Researcher: The target is a Cu(+) exporting ATPase, or possibly one domain of it, with this sequence: MTKIIMKLDTLTCPSCMTKIEGALNKMDGVKGVKVLFNASKIKAEVEPEIKGEALKQTVENLGYTVKDLKTKVSES

The starting binder is a nanobody: ELQLVESGGGLVQAGGSLTVSCAASGFTFRYYSMGWSRQAPGKERELVAGINKFGTITYADTVKGRFTISRDNAKNTLYLQMNSLKPEDTAMYYCARGSYTPGGGGGYYNYWGQGTQVTVSG

Backbone model:
């Protein structure tokens, strides 16, 4: 299992969550996405080949700033 | 390892029908857009049908109403049912898997199988 964790600038609107989740869930190889509004974090489960930079780029193309990106890889 | 293996191609008379299949392995099939492309001699490769991970289907105008794409996520298999075949449909047919893009969305195909030949005579 590969998990991508992104920290954003503080989110100010609830509709941002839906927009981000929708865009990331459409990406090939993305299994699941959760936006943690109060922590301004995105957690995504992805196929092993998926690079976190691709998810970061997608979020930035929507107009949000990604401050930090972490990739966690585990077998499951 | 990621593999796409096409089968079911052959020679068929104009007006006939044929189903080609693609067996996929090395990735979790249901999370990826899949599609069929074709390339005839001297022509550019053309995407003829696509189906995303949510089941949304697109067809090239040249095959609408004649071709049907489907997927079986339990069997990791992609299908293309081709009806009312024309000599112009003669081509090598390639199974394609979607790839992630920085902008999101599906429909960007940059991994292909080796293809199966479909020849329509008559």
């Amino acid at each position: 299992m590969t998990k991508i964790i992104m920290k954003l600038d503080t989110l100010t609107c609830p509709s941002c969550m839906t927009k981000i989740e929708g865009a990331l869930n459409k990406m090939d190889g993305v299994k699941g996405v959760k936006v943690l509004f109060n922590a301004s974090k995105i957690k995504a489960e992805v196929e092993p080949e998926i690079k976190g930079e691709a998810l970061k780029q997608t979020v930035e193309n929507l107009g949000y700033t990604v401050k930090d990106l972490k990739t966690k890889v585990s077998e499951s | 390892e990621l593999q796409l293996v096409e089968s079911g191609g052959g020679l068929v008379q104009a007006g006939g029908s044929l189903t080609v299949s693609c067996a996929a392995s090395g990735f979790t099939f249901r999370y990826y857009s899949m599609g069929w492309s074709r390339q005839a001699p001297g022509k550019e490769r053309e995407l003829v049908a696509g189906i995303n991970k949510f089941g949304t289907i697109t067809y090239a105008d040249t095959v609408k109403g004649r071709f049907t794409i489907s997927r079986d996520n339990a069997k990791n298999t992609l299908y293309l049912q081709m009806n009312s075949l024309k000599p112009e449909d003669t081509a090598m047919y390639y199974c394609a898997r979607g790839s992630y893009t920085p902008g999101g969305g599906g429909g960007y195909y940059n991994y292909w199988g080796q293809g199966t030949q479909v020849t329509v005579s008559g």

How does it sit on the target?

Modeller: All structures and binding effects here are computed predictions, not experimental findings. Numbering runs sequentially along each chain, without an antibody scheme.

The nanobody covers acidic loops and neighbouring helices. In CDR1, Thr28, Tyr32 and Ser33 hydrogen-bond to the target's Glu47, Glu49 and Asp28 respectively, while Tyr31 lies against target Lys31. In CDR2, Lys53 bonds to the target backbone at Asn25, Met27 and Val30, and Phe54 rests on target Lys26. In CDR3, Arg97 forms a salt bridge with target Glu49, and Tyr100 touches target Met27 and Ala54.

Researcher: What does the substitution Tyr32Arg in the binder's CDR1 do?

Modeller: The modelled interface deteriorates sharply. Tyrosine lies across target Asp28, Gly29, Glu47 and Glu49, bonding to the last, whereas the mutant cannot be placed with confidence. A positive charge might seem suited to this acidic patch, but it apparently cannot replace the tyrosine's fit.

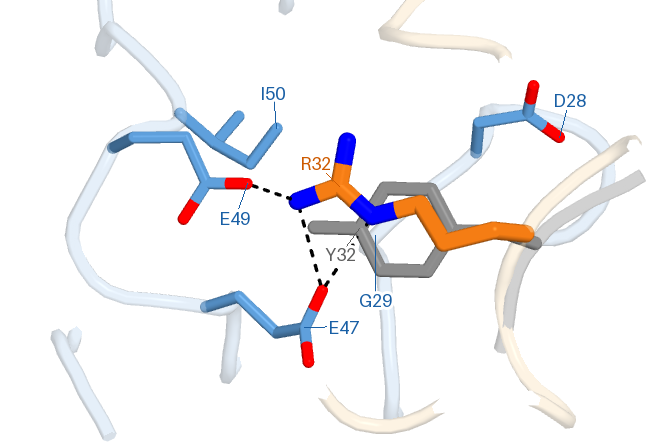
Tyr32Arg, with the old side chain gray, the new one orange, and target Asp28, Gly29, Glu47, Glu49 and Ile50 blue. In every panel, a dashed line is a polar contact in that particular model; the text follows the consensus of the predictions, so the two can differ.

Researcher: And Arg97Tyr, in CDR3?

Modeller: That also makes the modelled interface much worse. A neutral tyrosine cannot reproduce arginine's salt bridge to target Glu49, and no reliable pose emerges. The charge pair probably helps anchor the binder.

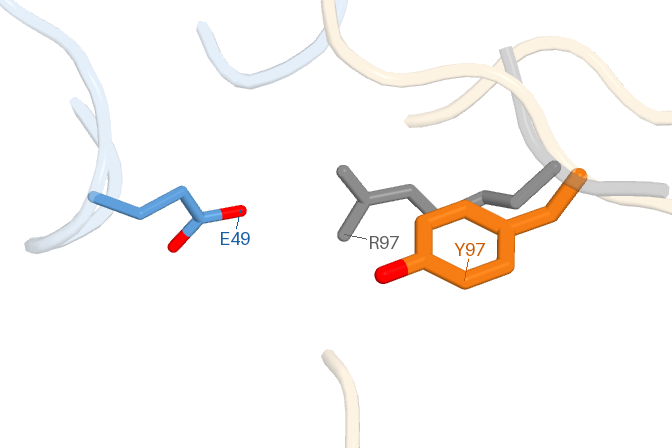
Arg97Tyr beside target Glu49.

Researcher: What about Ser99Phe, further along that loop?

Modeller: The modelled interface improves. The backbone hydrogen bond to target Asp28 survives, and the ring adds packing against target Glu49 and Ile50. Serine contributes only through its backbone, so phenylalanine plausibly buries extra surface at little cost. This mutant becomes the running best, and Phe99 is carried forward.

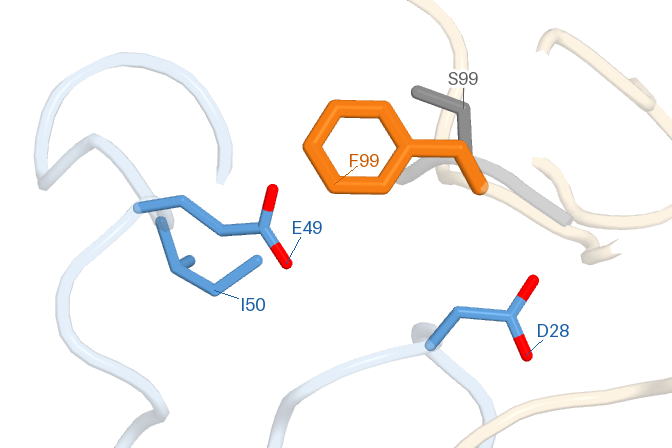
Ser99Phe with target Asp28, Glu49 and Ile50.

Researcher: On that background, how does Ser33Asn in CDR1 fare?

Modeller: There is a large deterioration in the modelled interface. Like serine, asparagine bonds to target Asp28 through both backbone and side chain, and it also presses against that residue. Elsewhere, though, binder Tyr100 leaves target Ile50 and binder Gly103 loses its backbone bond to target Thr58, both contacts of the running best. The extra bulk may shift how CDR3 sits.

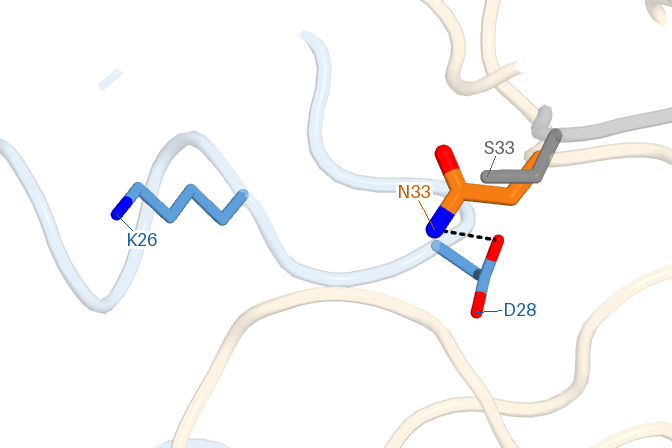
Ser33Asn near target Lys26 and Asp28.

Researcher: What happens with Gly103Ala in CDR3?

Modeller: The modelled interface deteriorates. Glycine's backbone bond to target Thr58 disappears, and alanine finds no lasting contact. Binder Thr101 gains packing on target Met27, but binder Phe99 loses target Glu49, and binder Tyr100 loses target Met27 and Ile50. Glycine allows backbone angles that other residues resist, so even a methyl group may reshape the loop.

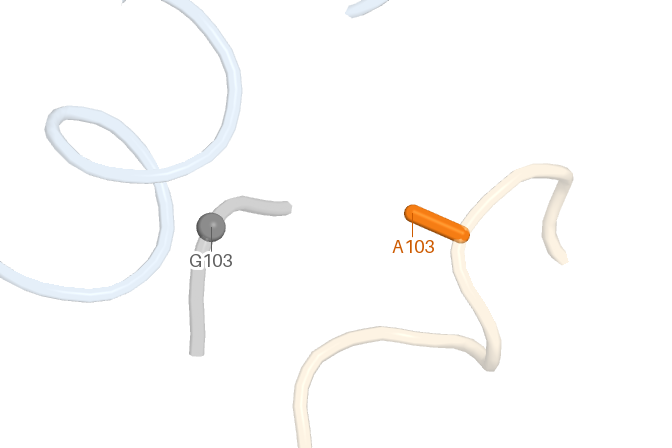
Gly103Ala, with the old binder laid onto the new pose and no target residue close enough to draw.

Researcher: And Phe54Gly, over in CDR2?

Modeller: Here the modelled interface deteriorates greatly. The ring covers Asn25 and Lys26 on a target helix, while glycine makes no consistent contact. Losing that buried surface is the likely cost.

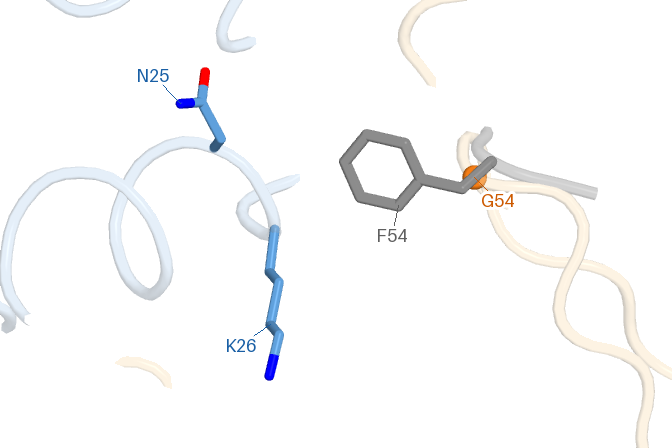
Phe54Gly with target Asn25 and Lys26.

Researcher: Back in CDR1, what does Ser33Lys give?

Modeller: A far poorer modelled interface. Lysine keeps the backbone bond to target Asp28 but loses the side-chain bond, and forms no salt bridge in exchange. CDR3 rearranges too: Tyr100 gains a backbone bond to target Asp28 but leaves target Ile50 and Ala54, Pro102 picks up target Ala54, and Gly103 releases target Thr58. Together with asparagine, this suggests that the position needs a small residue.

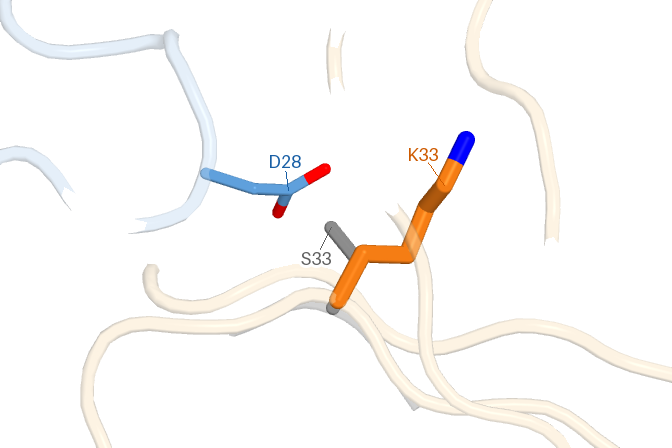
Ser33Lys next to target Asp28.

Researcher: How about Tyr100Phe in CDR3?

Modeller: The modelled interface deteriorates severely. Tyrosine rests against target Met27, Ile50 and Ala54 and hydrogen-bonds to the backbone of target Lys51. Phenylalanine touches only target Met27 and Asp28, and binder Phe99 slips off target Glu49. Without its hydroxyl, the ring seems to settle in a less useful place, away from target Ile50.

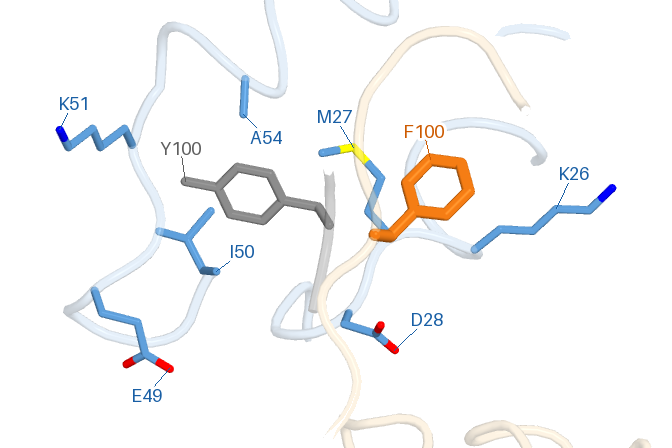
Tyr100Phe among target residues including Met27, Asp28, Ile50, Lys51 and Ala54.

Researcher: What comes of Gly98Arg, in the same loop?

Modeller: It causes a steep deterioration of the modelled interface. Arginine, like glycine, only grazes target Asp28. Binder Phe99 loses its backbone bond to that aspartate and its packing on target Glu49, while binder Tyr100 trades target Ile50 for a backbone bond to the aspartate. Binder Pro102 gains contact with target Thr58. The long side chain appears to disturb its neighbours without earning a charge pair.

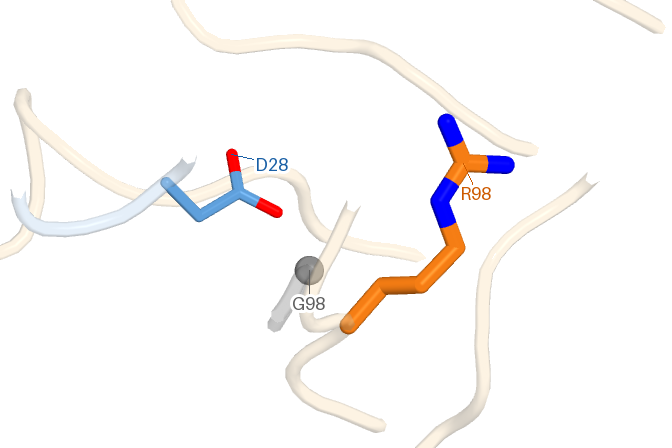
Gly98Arg alongside target Asp28.

Researcher: And Thr28Val in CDR1?

Modeller: The modelled interface deteriorates. Valine is similar in size and retains the backbone bond to target Glu47, but replaces the hydroxyl's hydrogen bond with simple packing. Binder Tyr31 gains packing on target Gly29 and Glu47, and binder Tyr32 gains a bond to that glutamate. These apparently do not compensate for putting a methyl group where the carboxylate had a polar partner.

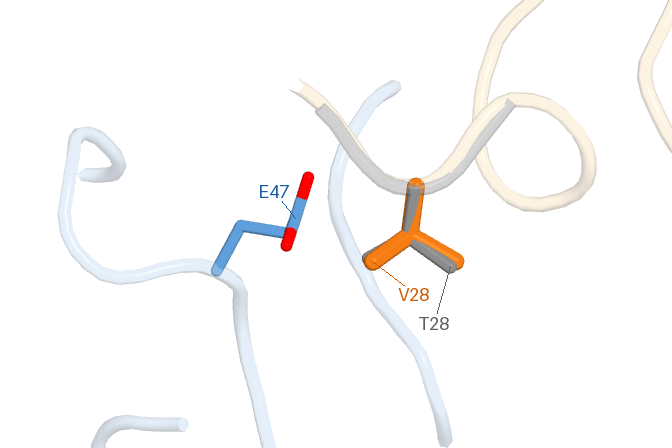
Thr28Val with target Glu47.

Researcher: What is the effect of Gly104Tyr in CDR3?

Modeller: This substitution worsens the modelled interface. Glycine's backbone bond to target Thr58 gives way to packing on Ala54 and Gln57 of the same target helix. Binder Gly103 also loses target Thr58, and binder Phe99 and Tyr100 lose target Glu49 and Ile50 respectively. Accommodating the ring probably pulls the loop out of position.

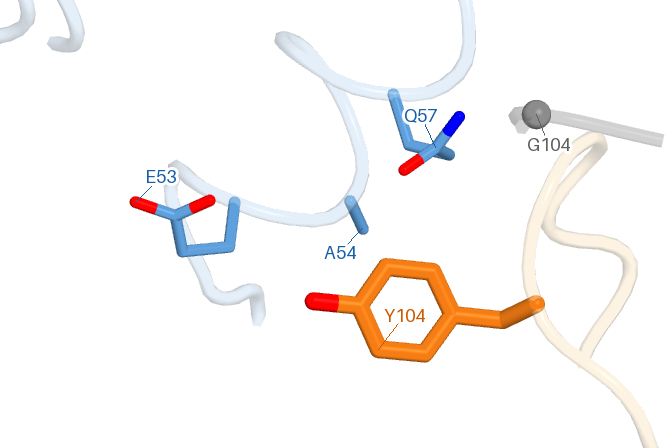
Gly104Tyr near target Glu53, Ala54 and Gln57, with the old binder laid onto the new pose.

Researcher: How does Arg97Ala compare with the running best?

Modeller: Its modelled interface is far worse. The salt bridge to target Glu49 is no longer possible, and the binder's placement becomes uncertain. Since small and large neutral replacements both fare badly, arginine's charge and reach are likely what matter.

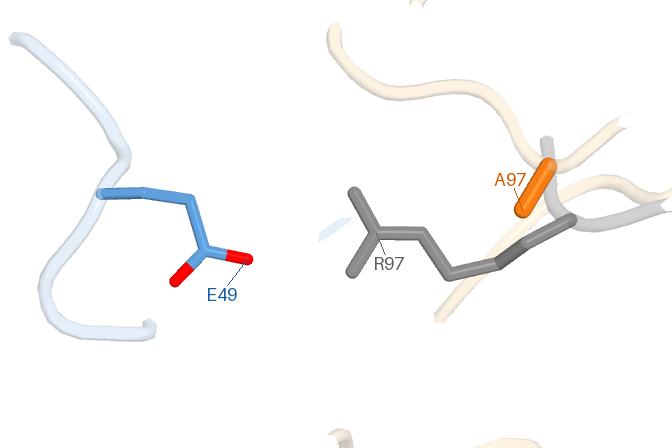
Arg97Ala with target Glu49.

Researcher: What about Tyr31Asp in CDR1?

Modeller: The modelled interface deteriorates heavily. Tyrosine leans on target Lys31 and makes a backbone-to-backbone bond with target Gly29, but the mutant has no trustworthy pose. Although aspartate could in principle pair with the lysine, it removes the ring and brings negative charge to an acidic site. Either could be responsible.

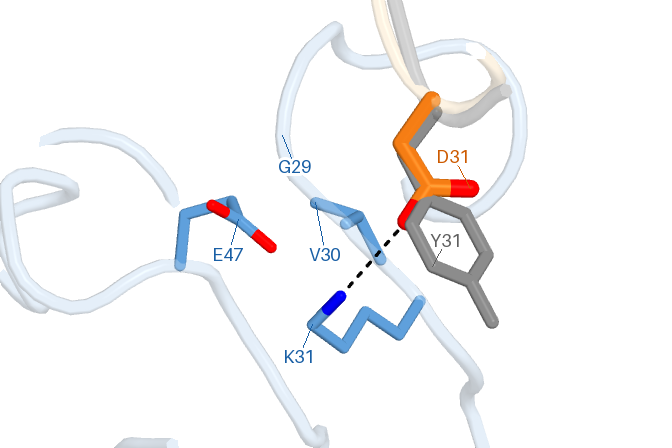
Tyr31Asp amid target Gly29, Val30, Lys31 and Glu47.

Researcher: And next door, Tyr32Phe?

Modeller: Again the modelled interface deteriorates sharply. The ring still covers target Asp28, Gly29 and Glu47, but the hydrogen bond to target Glu49 is gone. In CDR3, Phe99, Tyr100 and Gly103 lose target Glu49, Ile50 and Thr58 respectively. The hydroxyl may hold the glutamate where CDR3 can settle against it.

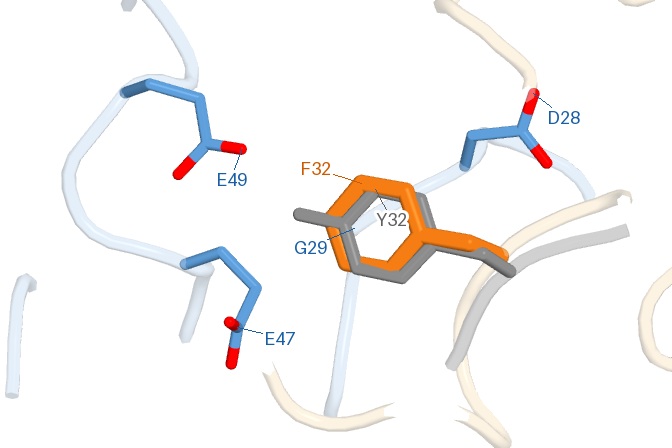
Tyr32Phe with target Asp28, Gly29, Glu47 and Glu49.

Researcher: What does Tyr32Asn do at that position?

Modeller: It leaves the modelled interface much poorer, with no dependable pose. Asparagine can form hydrogen bonds, but is probably too short to cover target Asp28, Gly29 and Glu47 while reaching target Glu49. The arginine, phenylalanine and asparagine mutants together suggest that both ring and hydroxyl are needed.

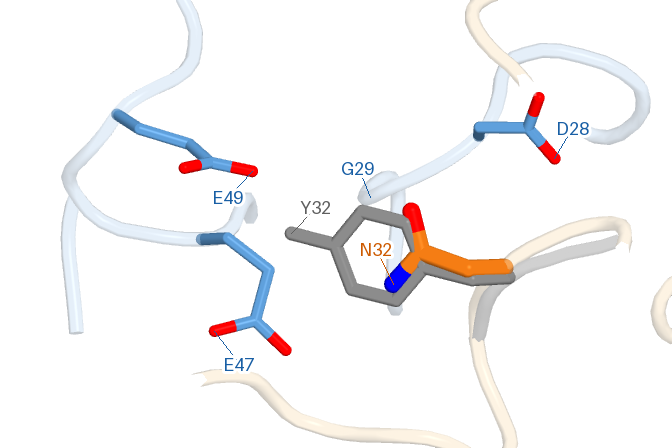
Tyr32Asn beside target Asp28, Gly29, Glu47 and Glu49.

Researcher: How does Tyr100Pro in CDR3 fare?

Modeller: The modelled interface improves. Proline keeps the packing on target Met27 and Ile50 and adds target Asp28. It gives up target Ala54 and the bond to target Lys51, and binder Gly103 loses target Thr58, so none of those contacts looks essential. Unlike phenylalanine, proline preserves the isoleucine contact, and its constrained backbone may steady the loop. This mutant becomes the running best.

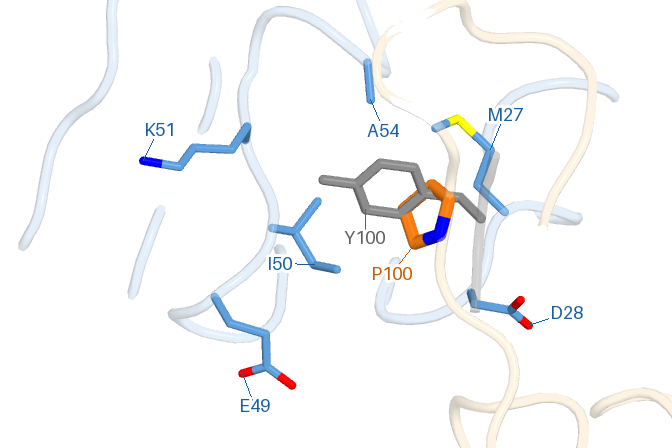
Tyr100Pro among target Met27, Asp28, Glu49, Ile50, Lys51 and Ala54.

Researcher: Which design is best overall?

Modeller: The one carrying Ser99Phe and Tyr100Pro: ELQLVESGGGLVQAGGSLTVSCAASGFTFRYYSMGWSRQAPGKERELVAGINKFGTITYADTVKGRFTISRDNAKNTLYLQMNSLKPEDTAMYYCARGFPTPGGGGGYYNYWGQGTQVTVSG

Its modelled interface is far better than the starting design's and is predicted with confidence. The main CDR1 and CDR2 contacts persist, while the backbones of binder Gly103 and Gly105 now bond to target Asn61 and Thr58 respectively.

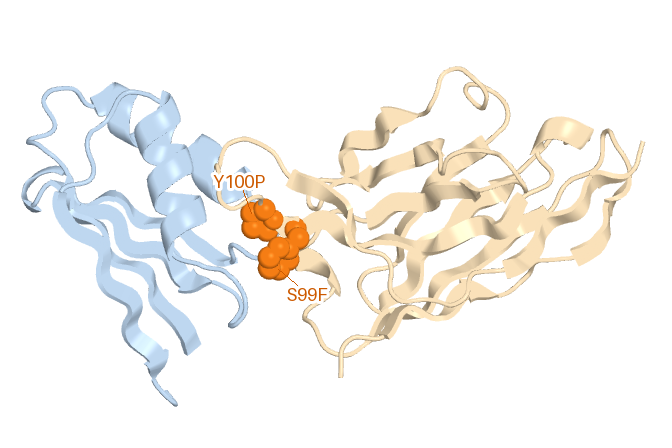
The whole final complex, with the target pale blue, the binder pale orange and the side chains that differ from the start as orange spheres.

Researcher: So what does this target want from a binder?

Modeller: The predictions favor precisely placed partners for its acidic loops: hydroxyls on binder Thr28, Tyr32 and Ser33 for target Glu47, Glu49 and Asp28 respectively, and binder Arg97 for the salt bridge to target Glu49. Around these, they favor aromatic packing from binder Tyr31, Phe54 and Phe99, and a compact Pro100 against target Met27 and Ile50. Binder Lys53 bonds to the target backbone, though no mutant tests its importance.

They disfavor enlarging binder Ser33, replacing the CDR3 glycines at 98, 103 and 104, and stripping away those hydroxyls or rings. They also argue against adding positive charge merely because the site is acidic, since arginine at binder position 32 or 98 and lysine at 33 each make the modelled interface much worse.